Client: My target is the acyl carrier protein AcpP. What chemical problem does this site pose for a nanobody?

Consultant: It is a largely helical surface where acidic side chains surround a few greasy ones. A binder has to cover the hydrophobic patches while giving the nearby carboxylates charged or polar partners.

Client: Here are the sequences, each numbered sequentially rather than by an antibody scheme.

Target: MSDIAERVKKIVIDHLGVDAEKVSEGASFIDDLGADSLDTVELVMAFEEEFGVEIPDDAADSILTVGDAVKFIEKAQA

Starting nanobody: EVQLVESGGGLVEAGGSLRLSCVASGLTFSNYEMAWFRQVPGQEREFVSHITSRDDRTYYADSVKGRFTISRDNAKNAMYLQMNELKPDDTAVYYCAAALRPFISIRLPRNYDFWGQGTQVTVSS

Co-folded model of the target and the binder:
């Protein structure tokens, strides 16, 4: 698991209060992890702060799974 | 058939207050993500506030935070926007909006499925 993936997972666990074993890269924030619309806003803000990236609303709209978030952050920091 | 009807708009002096209402038919607010947007002619709709379908958690645009309060009364199938300390920059048509499911990017109008007709708020200086 990459450093970015581990840090994303920790943020998701802390913000959603879910079991770590549920937080796979394929897990959907809404459908699998039970996030509501504000949970997703908070997650995006936490990702921006942790990784020093900007996630515009149009880009965030496509970040549906944990893996989507990891891929976006990897690209934005590359 | 789903209908959202806003009311409570009007003319108010700067520093004043208004309370907007949104009443729904054809849907049950407790099952829907709800929001307020506003629009000045010639501009895109601007996000104002959101209230979640579960737990009634709220979120506000920075420009209105601390001055506006969104709330919901599921018994009346109604949503409200209490607007205090109004400024001329708050002048706009205010729309209520609803979405069938939770989604990411609550500030994007395209993620909301149902819209009211709008109510005019005019704040004089």
């Amino acid at each position: 698991m990459s450093d970015i993936a581990e840090r994303v997972k920790k943020i998701v666990i802390d913000h959603l209060g879910v079991d770590a074993e549920k937080v796979s890269e394929g897990a959907s924030f809404i459908d699998d992890l039970g996030a509501d619309s504000l949970d997703t806003v908070e997650l995006v803000m936490a990702f921006e702060e942790e990784f020093g990236v900007e996630i515009p609303d149009d880009a965030a709209d496509s970040i549906l799974t944990v893996g989507d978030a990891v891929k976006f952050i990897e690209k934005a920091q590359a | 058939e789903v209908q959202l009807v806003e009311s409570g708009g009007g003319l108010v002096e700067a520093g004043g207050s208004l309370r907007l209402s949104c009443v729904a038919s054809g849907l049950t607010f407790s099952n829907y993500e709800m929001a307020w947007f506003r629009q000045v002619p010639g501009q895109e709709r601007e996000f104002v506030s959101h209230i979640t379908s579960r737990d009634d958690r709220t979120y506000y645009a920075d420009s209105v935070k601390g001055r506006f309060t969104i709330s919901r009364d599921n018994a009346k199938n109604a949503m409200y926007l209490q607007m205090n300390e109004l400024k001329p920059d708050d002048t706009a048509v205010y729309y209520c909006a609803a979405a069938l499911r939770p989604f990411i990017s609550i500030r994007l109008p395209r993620n909301y499925d149902f819209w009211g007709q709008g109510t005019q708020v005019t704040v004089s200086s």

Consultant: All the structures, and every verdict on whether binding rises, falls or holds, come from computation rather than measurement. In the starting model, the binder's CDR2 covers target L38 and V41, while CDR3 stretches from target I30 to the acidic D57, D58 and D61.

Client: Do F103L and I104L, in CDR3, render the binder less effective?

Consultant: No, it is predicted to be far more effective. The backbone at binder 103 keeps its hydrogen bond to target S37 and adds one to T40. Binder I104 lies against target T40, A60 and L64, whereas L104 meets I30, D61 and L64 and bonds to T40 through its backbone. The loop may seat better, although binder R54 and S105 lose hydrogen bonds to the target backbone. Neither substitution can be credited alone, and both enter the running best.

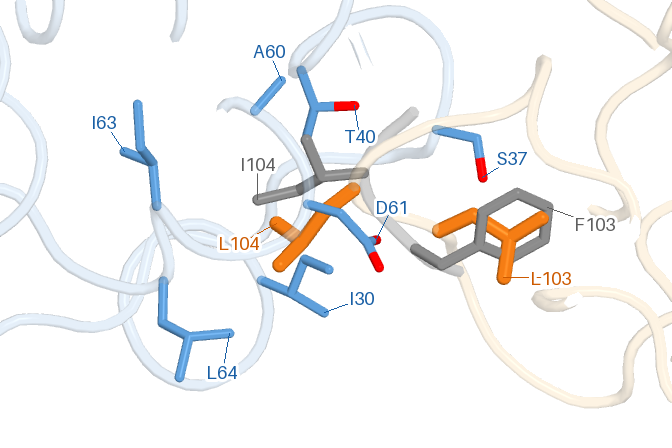
F103L and I104L near target I30, S37, T40, D61 and L64, with old side chains gray, new ones orange and target residues blue. Here and below, any dashes link polar atoms that lie close in one sampled model; the discussion ignores those that don't recur across predictions.

Client: Tell me what T52N, T58W and L100A do to affinity.

Consultant: They lower predicted affinity. In CDR2, binder T52 touches target L38, and N52 adds a hydrogen bond to D36. But binder D55 now sits near that same D36, acid against acid, and binder Y59 slips off target L38, which may outweigh the gain. Binder 58 only grazes the target and 100 has no steady contact, before or after.

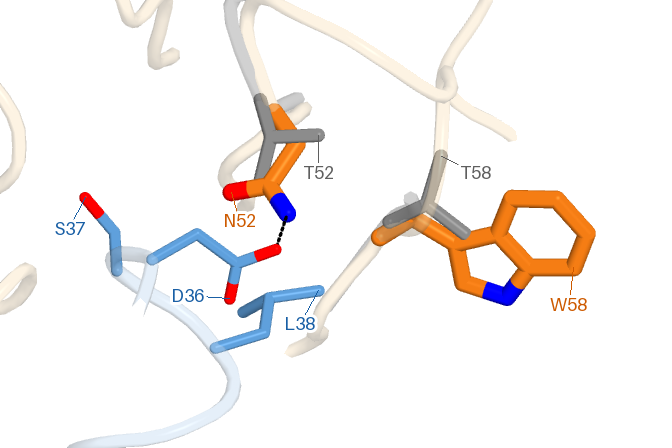
T52N and T58W beside target D36, S37 and L38.

Client: Would P102G and I106L disrupt binding?

Consultant: Yes, severely in the prediction, with no reliable bound arrangement emerging. In the running best, binder P102 rests on target I30 and D36, and I106 on S37 and V41. Glycine may loosen CDR3, or leucine may fit less well than the beta-branched isoleucine.

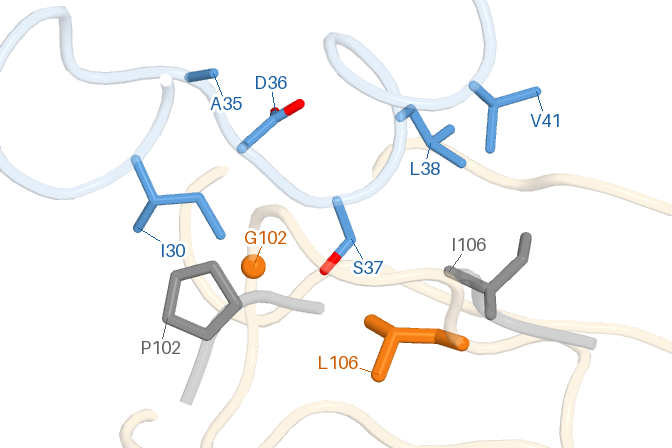
P102G and I106L, laid onto the earlier pose, near target I30, D36, S37 and V41.

Client: Do R57S, L103V and L108K compromise recognition?

Consultant: Yes, predicted recognition is badly compromised, and the candidate finds no convincing placement. Serine cannot reproduce binder R57's salt bridges to target D36, D39 and E42. That is a plausible cause, but the substitutions also alter binder L103, whose backbone holds target S37 and T40, and L108, which lies on D57 and D61.

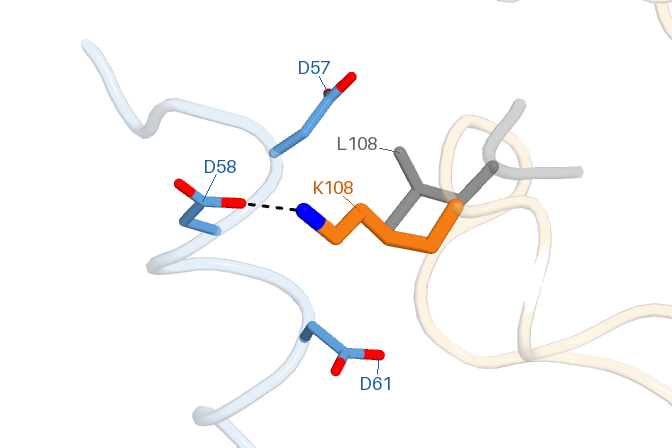
L108K beside target D57, D58 and D61.

Client: Are T52N and T58W, on their own, something I'd regret ordering?

Consultant: Probably; predicted binding gets worse. Binder N52 again bonds to target D36, D55 again approaches that acid, and Y59 leaves target L38, though binder H50 now touches it. So the pair can cause a setback without L100A.

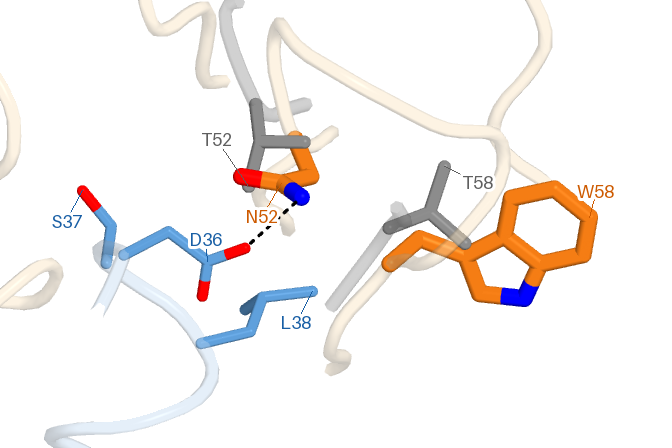
T52N and T58W near target D36 and L38.

Client: Do L104W and I106T render the binder less effective?

Consultant: Yes, far less by prediction, and the complex becomes too uncertain to read. Tryptophan may be too bulky for binder L104's place among target I30, D61 and L64, while threonine at 106 offers less hydrophobic surface to target V41.

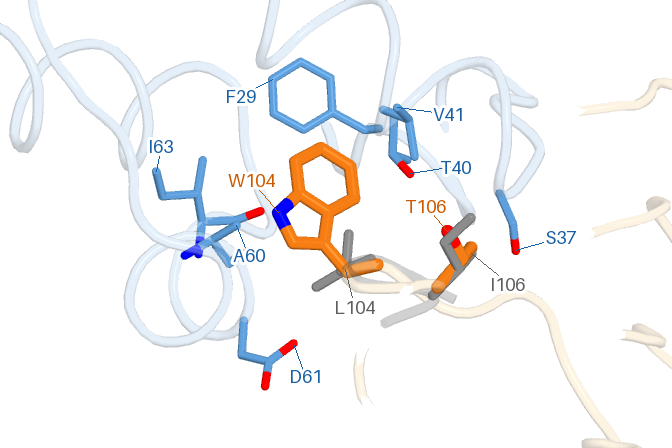
L104W and I106T near target S37, T40, V41, A60 and D61.

Client: Tell me what Y59W and L103I do to affinity.

Consultant: They are expected to lower it. Binder W59 keeps the tyrosine's contacts with target L38 and V41 and reaches M45. Binder I103 preserves the backbone bonds to target S37 and T40, and I106 gains contact with L38. These contacts don't explain the decline.

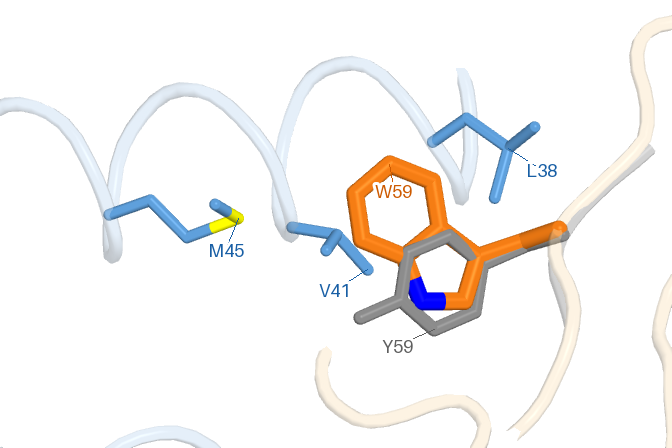
Y59W beside target L38, V41 and M45.

Client: Would S105Y and I106T disrupt binding?

Consultant: Yes, modelled binding falls sharply, leaving no dependable pose. Binder S105 sits against target D61, where a tyrosine ring may not fit. I106T again trims the side chain facing target V41; it is shared with another large loss, but never appears alone.

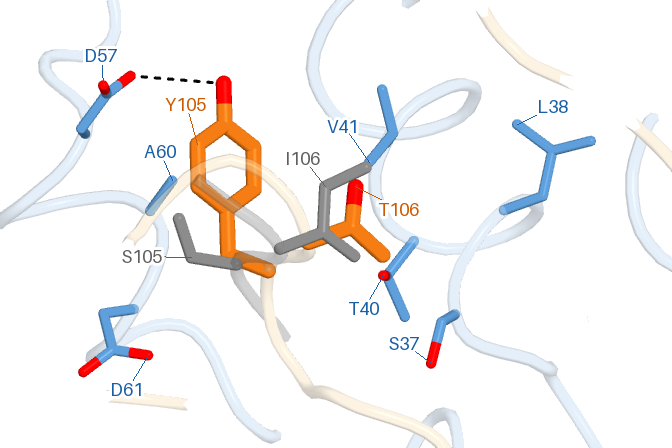
S105Y and I106T near target S37, V41, D57 and D61.

Client: Do T58W, L108P and D113A compromise recognition?

Consultant: No, predicted recognition improves, and all three join the running best. Binder P108 keeps the leucine's contact with target D57 but leaves D61. Binder S105 shifts onto target D57 and bonds to D61 through its backbone, and binder E33 gains a bond to the backbone of target S37. Meanwhile binder L104 loses its bond to target T40, and I106 its contact with S37.

W58 still only brushes target L38, and binder 113 has no steady contact either way. Proline may brace CDR3, and removing an aspartate may suit an acidic target, but their effects aren't separated.

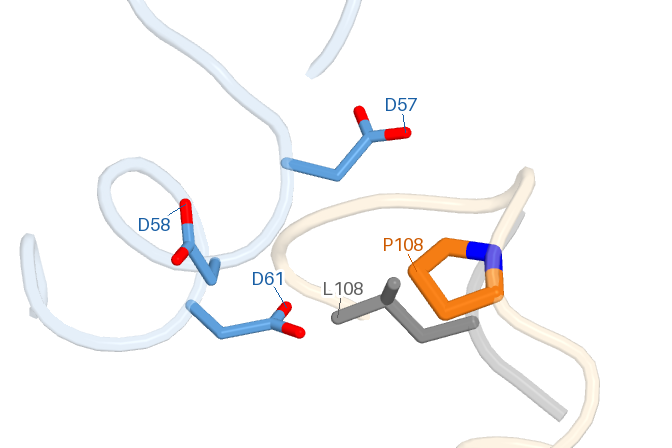
L108P beside target D57, D58 and D61.

Client: Are R54K, Y59R and N111H something I'd regret ordering?

Consultant: Probably; predicted binding gets much worse, with no trustworthy complex. Binder R54 only skims target G34 and D36. Likelier causes are putting a charge where binder Y59 covers hydrophobic target residues such as V41, or disturbing binder N111's hydrogen bond to target D61.

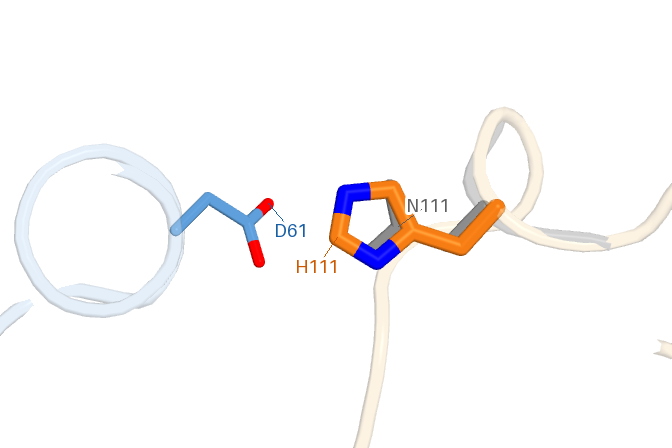
N111H, laid onto the earlier pose, beside target D61.

Client: Do T52N and D55K render the binder less effective?

Consultant: No, more effective in the prediction, so both enter the running best. Binder N52 only grazes target D36 and L38, and 55 has no steady contact as either residue. Around them, binder H50 settles on target L38, R57 bonds to that leucine's backbone, and E33 presses against target S37. In the earlier N52 candidates, binder D55 approached target D36, so lysine plausibly removes a repulsion, though the rest of the binder differs too.

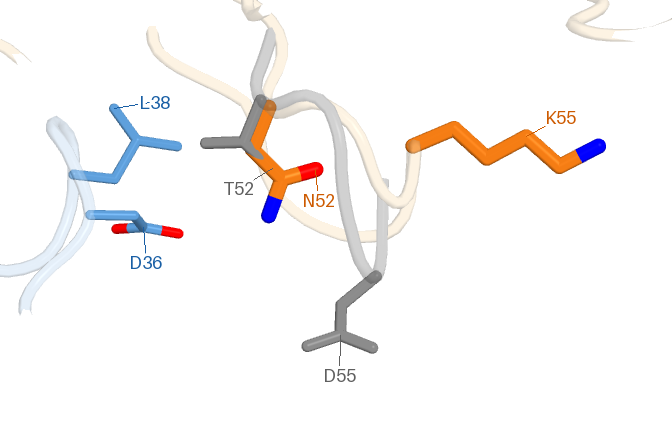
T52N and D55K near target D36 and L38.

Client: Tell me what R101W and L104K do to affinity.

Consultant: They lower computed affinity greatly, and no credible pose remains. Tryptophan cannot keep binder R101's salt bridge to target D31. Lysine at binder 104 would bring a charge between target I30 and L64, probably a poor exchange for leucine even with D61 nearby.

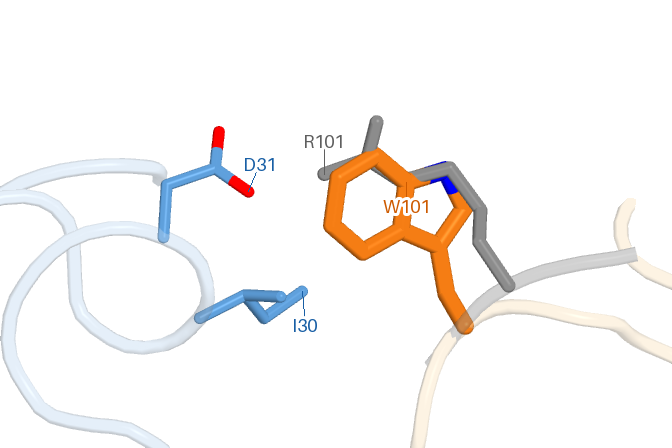
R101W, laid onto the earlier pose, near target I30 and D31.

Client: Would R107H and P108M disrupt binding?

Consultant: Yes, the predicted loss is large. Both new side chains still touch target D57, but binder R107's salt bridge to it disappears, as does a hydrogen bond from binder S105 to target D61. Histidine is shorter and mostly neutral, so it likely serves this acid poorly; losing proline may also relax the loop.

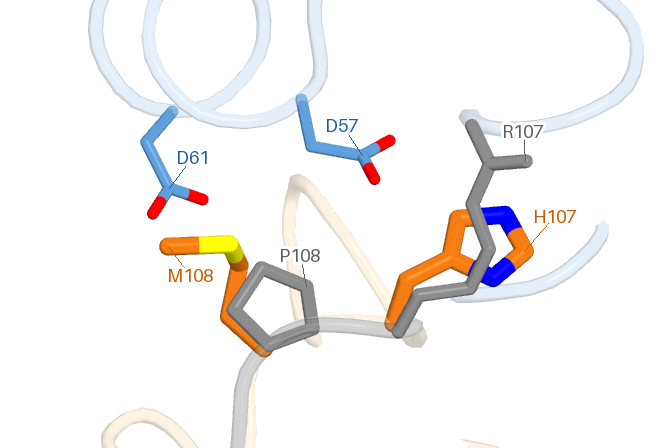
R107H and P108M beside target D57 and D61.

Client: Do Y59I and R101K compromise recognition?

Consultant: Yes, heavily, according to the prediction. Binder I59 touches target L38 and V41, where the tyrosine by now touches only V41. But K101 loses the arginine's salt bridge to target D31, suggesting that charge alone is not enough. Binder E33 and R57 also lose their bonds to the backbone of target S37 and L38, although binder L104 regains its bond to T40.

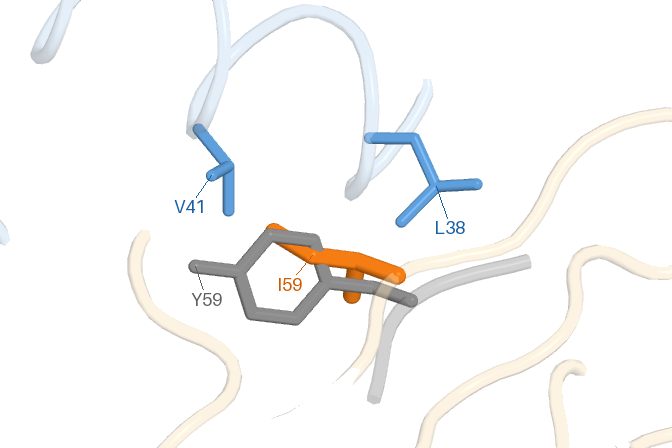
Y59I beside target L38 and V41.

Client: Are W58L and N111F something I'd regret ordering?

Consultant: Probably; expected binding is far worse, with no well-defined complex. Binder W58 hardly meets the target, whereas N111 hydrogen bonds to target D61, which a phenylalanine side chain cannot do. That makes N111F the likelier culprit, though a structural role for W58 remains possible.

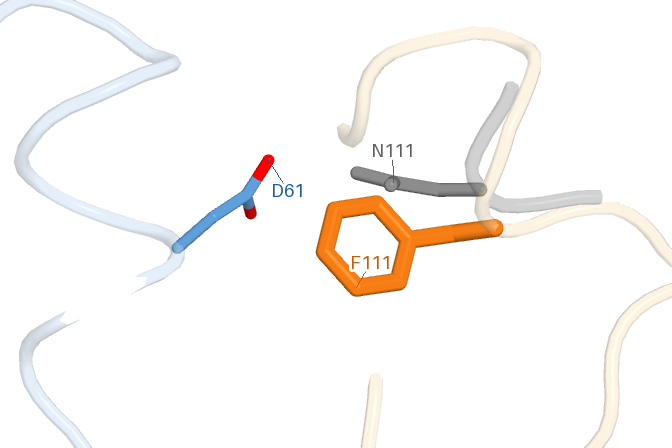
N111F, laid onto the earlier pose, beside target D61.

Client: Do E33H, R101T and S105E render the binder less effective?

Consultant: Yes, far less in the model, which cannot place it reliably. The candidate replaces binder E33, the CDR1 residue bonded to target S37, and removes R101's charge from beside target D31. It also puts an acid at binder 105, next to target D57 and D61, where repulsion seems likely.

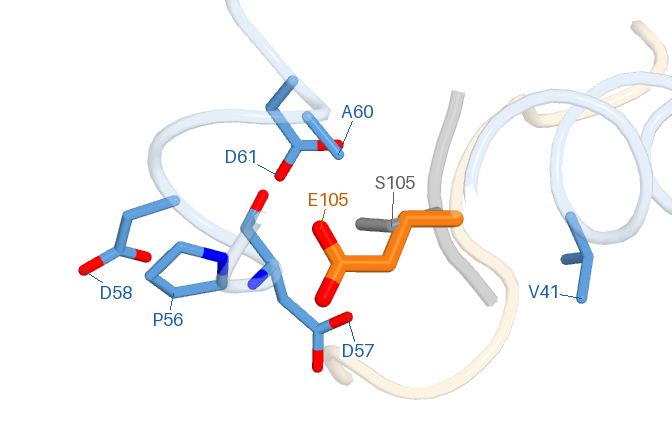
S105E, laid onto the earlier pose, near target D57, A60 and D61.

Client: Tell me what Y59D and L103H do to affinity.

Consultant: They lower predicted affinity steeply, and the pose becomes uncertain. Aspartate at binder 59 swaps the ring covering target V41 for a negative charge facing an acidic protein. Binder 103 bonds to target S37 and T40 through its backbone, so histidine might interfere by shifting the loop.

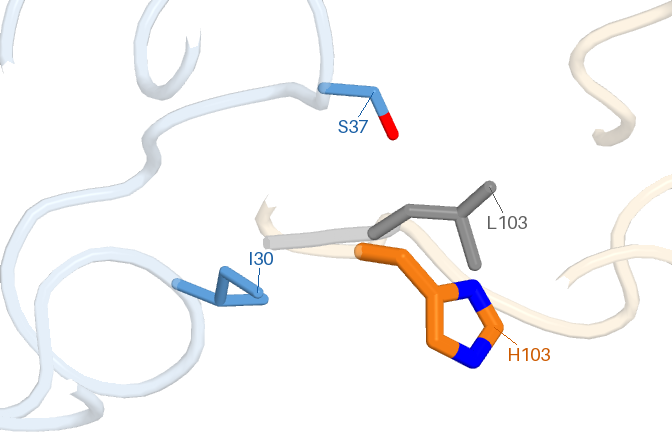
L103H near target I30 and S37.

Client: Would E33N and S105N disrupt binding?

Consultant: Yes, the prediction is much worse, without a dependable arrangement. E33N removes a like charge near target D36, but the shorter side chain may no longer reach S37. At binder 105, asparagine may crowd the spot where serine touches target D57 and bonds to D61.

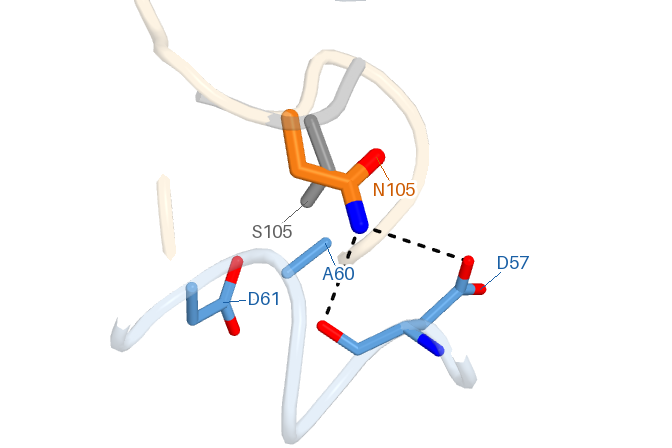
S105N beside target D57, A60 and D61.

Client: Which design is best overall?

Consultant: The one carrying T52N, D55K, T58W, F103L, I104L, L108P and D113A. It is predicted to bind far better than the start, with a confidently modelled interface.

Final nanobody: EVQLVESGGGLVEAGGSLRLSCVASGLTFSNYEMAWFRQVPGQEREFVSHINSRKDRWYYADSVKGRFTISRDNAKNAMYLQMNELKPDDTAVYYCAAALRPLLSIRPPRNYAFWGQGTQVTVSS

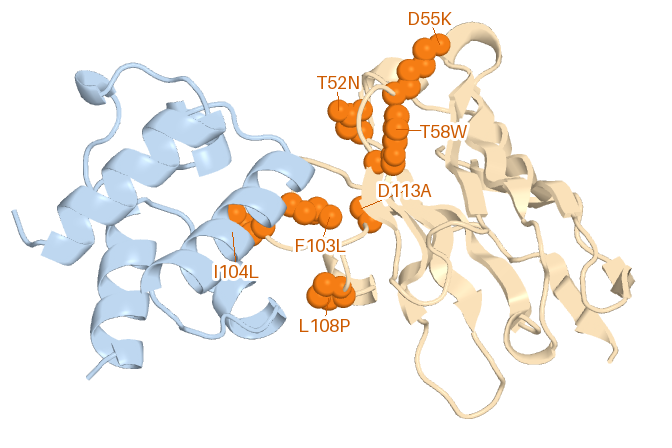
The whole final complex, with the target pale blue, the binder pale orange and side chains that differ from the start as orange spheres.

Client: So what does this target want from a binder?

Consultant: The predictions favor a hydrophobic center ringed by arginines, with the caution that every candidate changes several residues together. Binder P102, L104 and I106 cover target I30, L64 and V41, while the backbone of L103 holds target S37 and T40. Binder H50 and Y59 cover target L38 and V41, and P108 rests on D57.

Around that center, binder R57 pairs with target D36, D39 and E42, R101 with D31, R107 with D57, and R110 with D58 and D61. Hydrogen bonds come from binder E33 to target S37, and from the small, polar S105 and N111 to target D61.

The predictions argue against trading away the bridging arginines, adding bulk at binder 104 or 105, putting charge at 59 or 104, and leaving an acid at 55 alongside N52. Extra positive charge or extra contact is not enough in itself: they favor positive groups that reach a carboxylate and hydrophobic side chains that fit.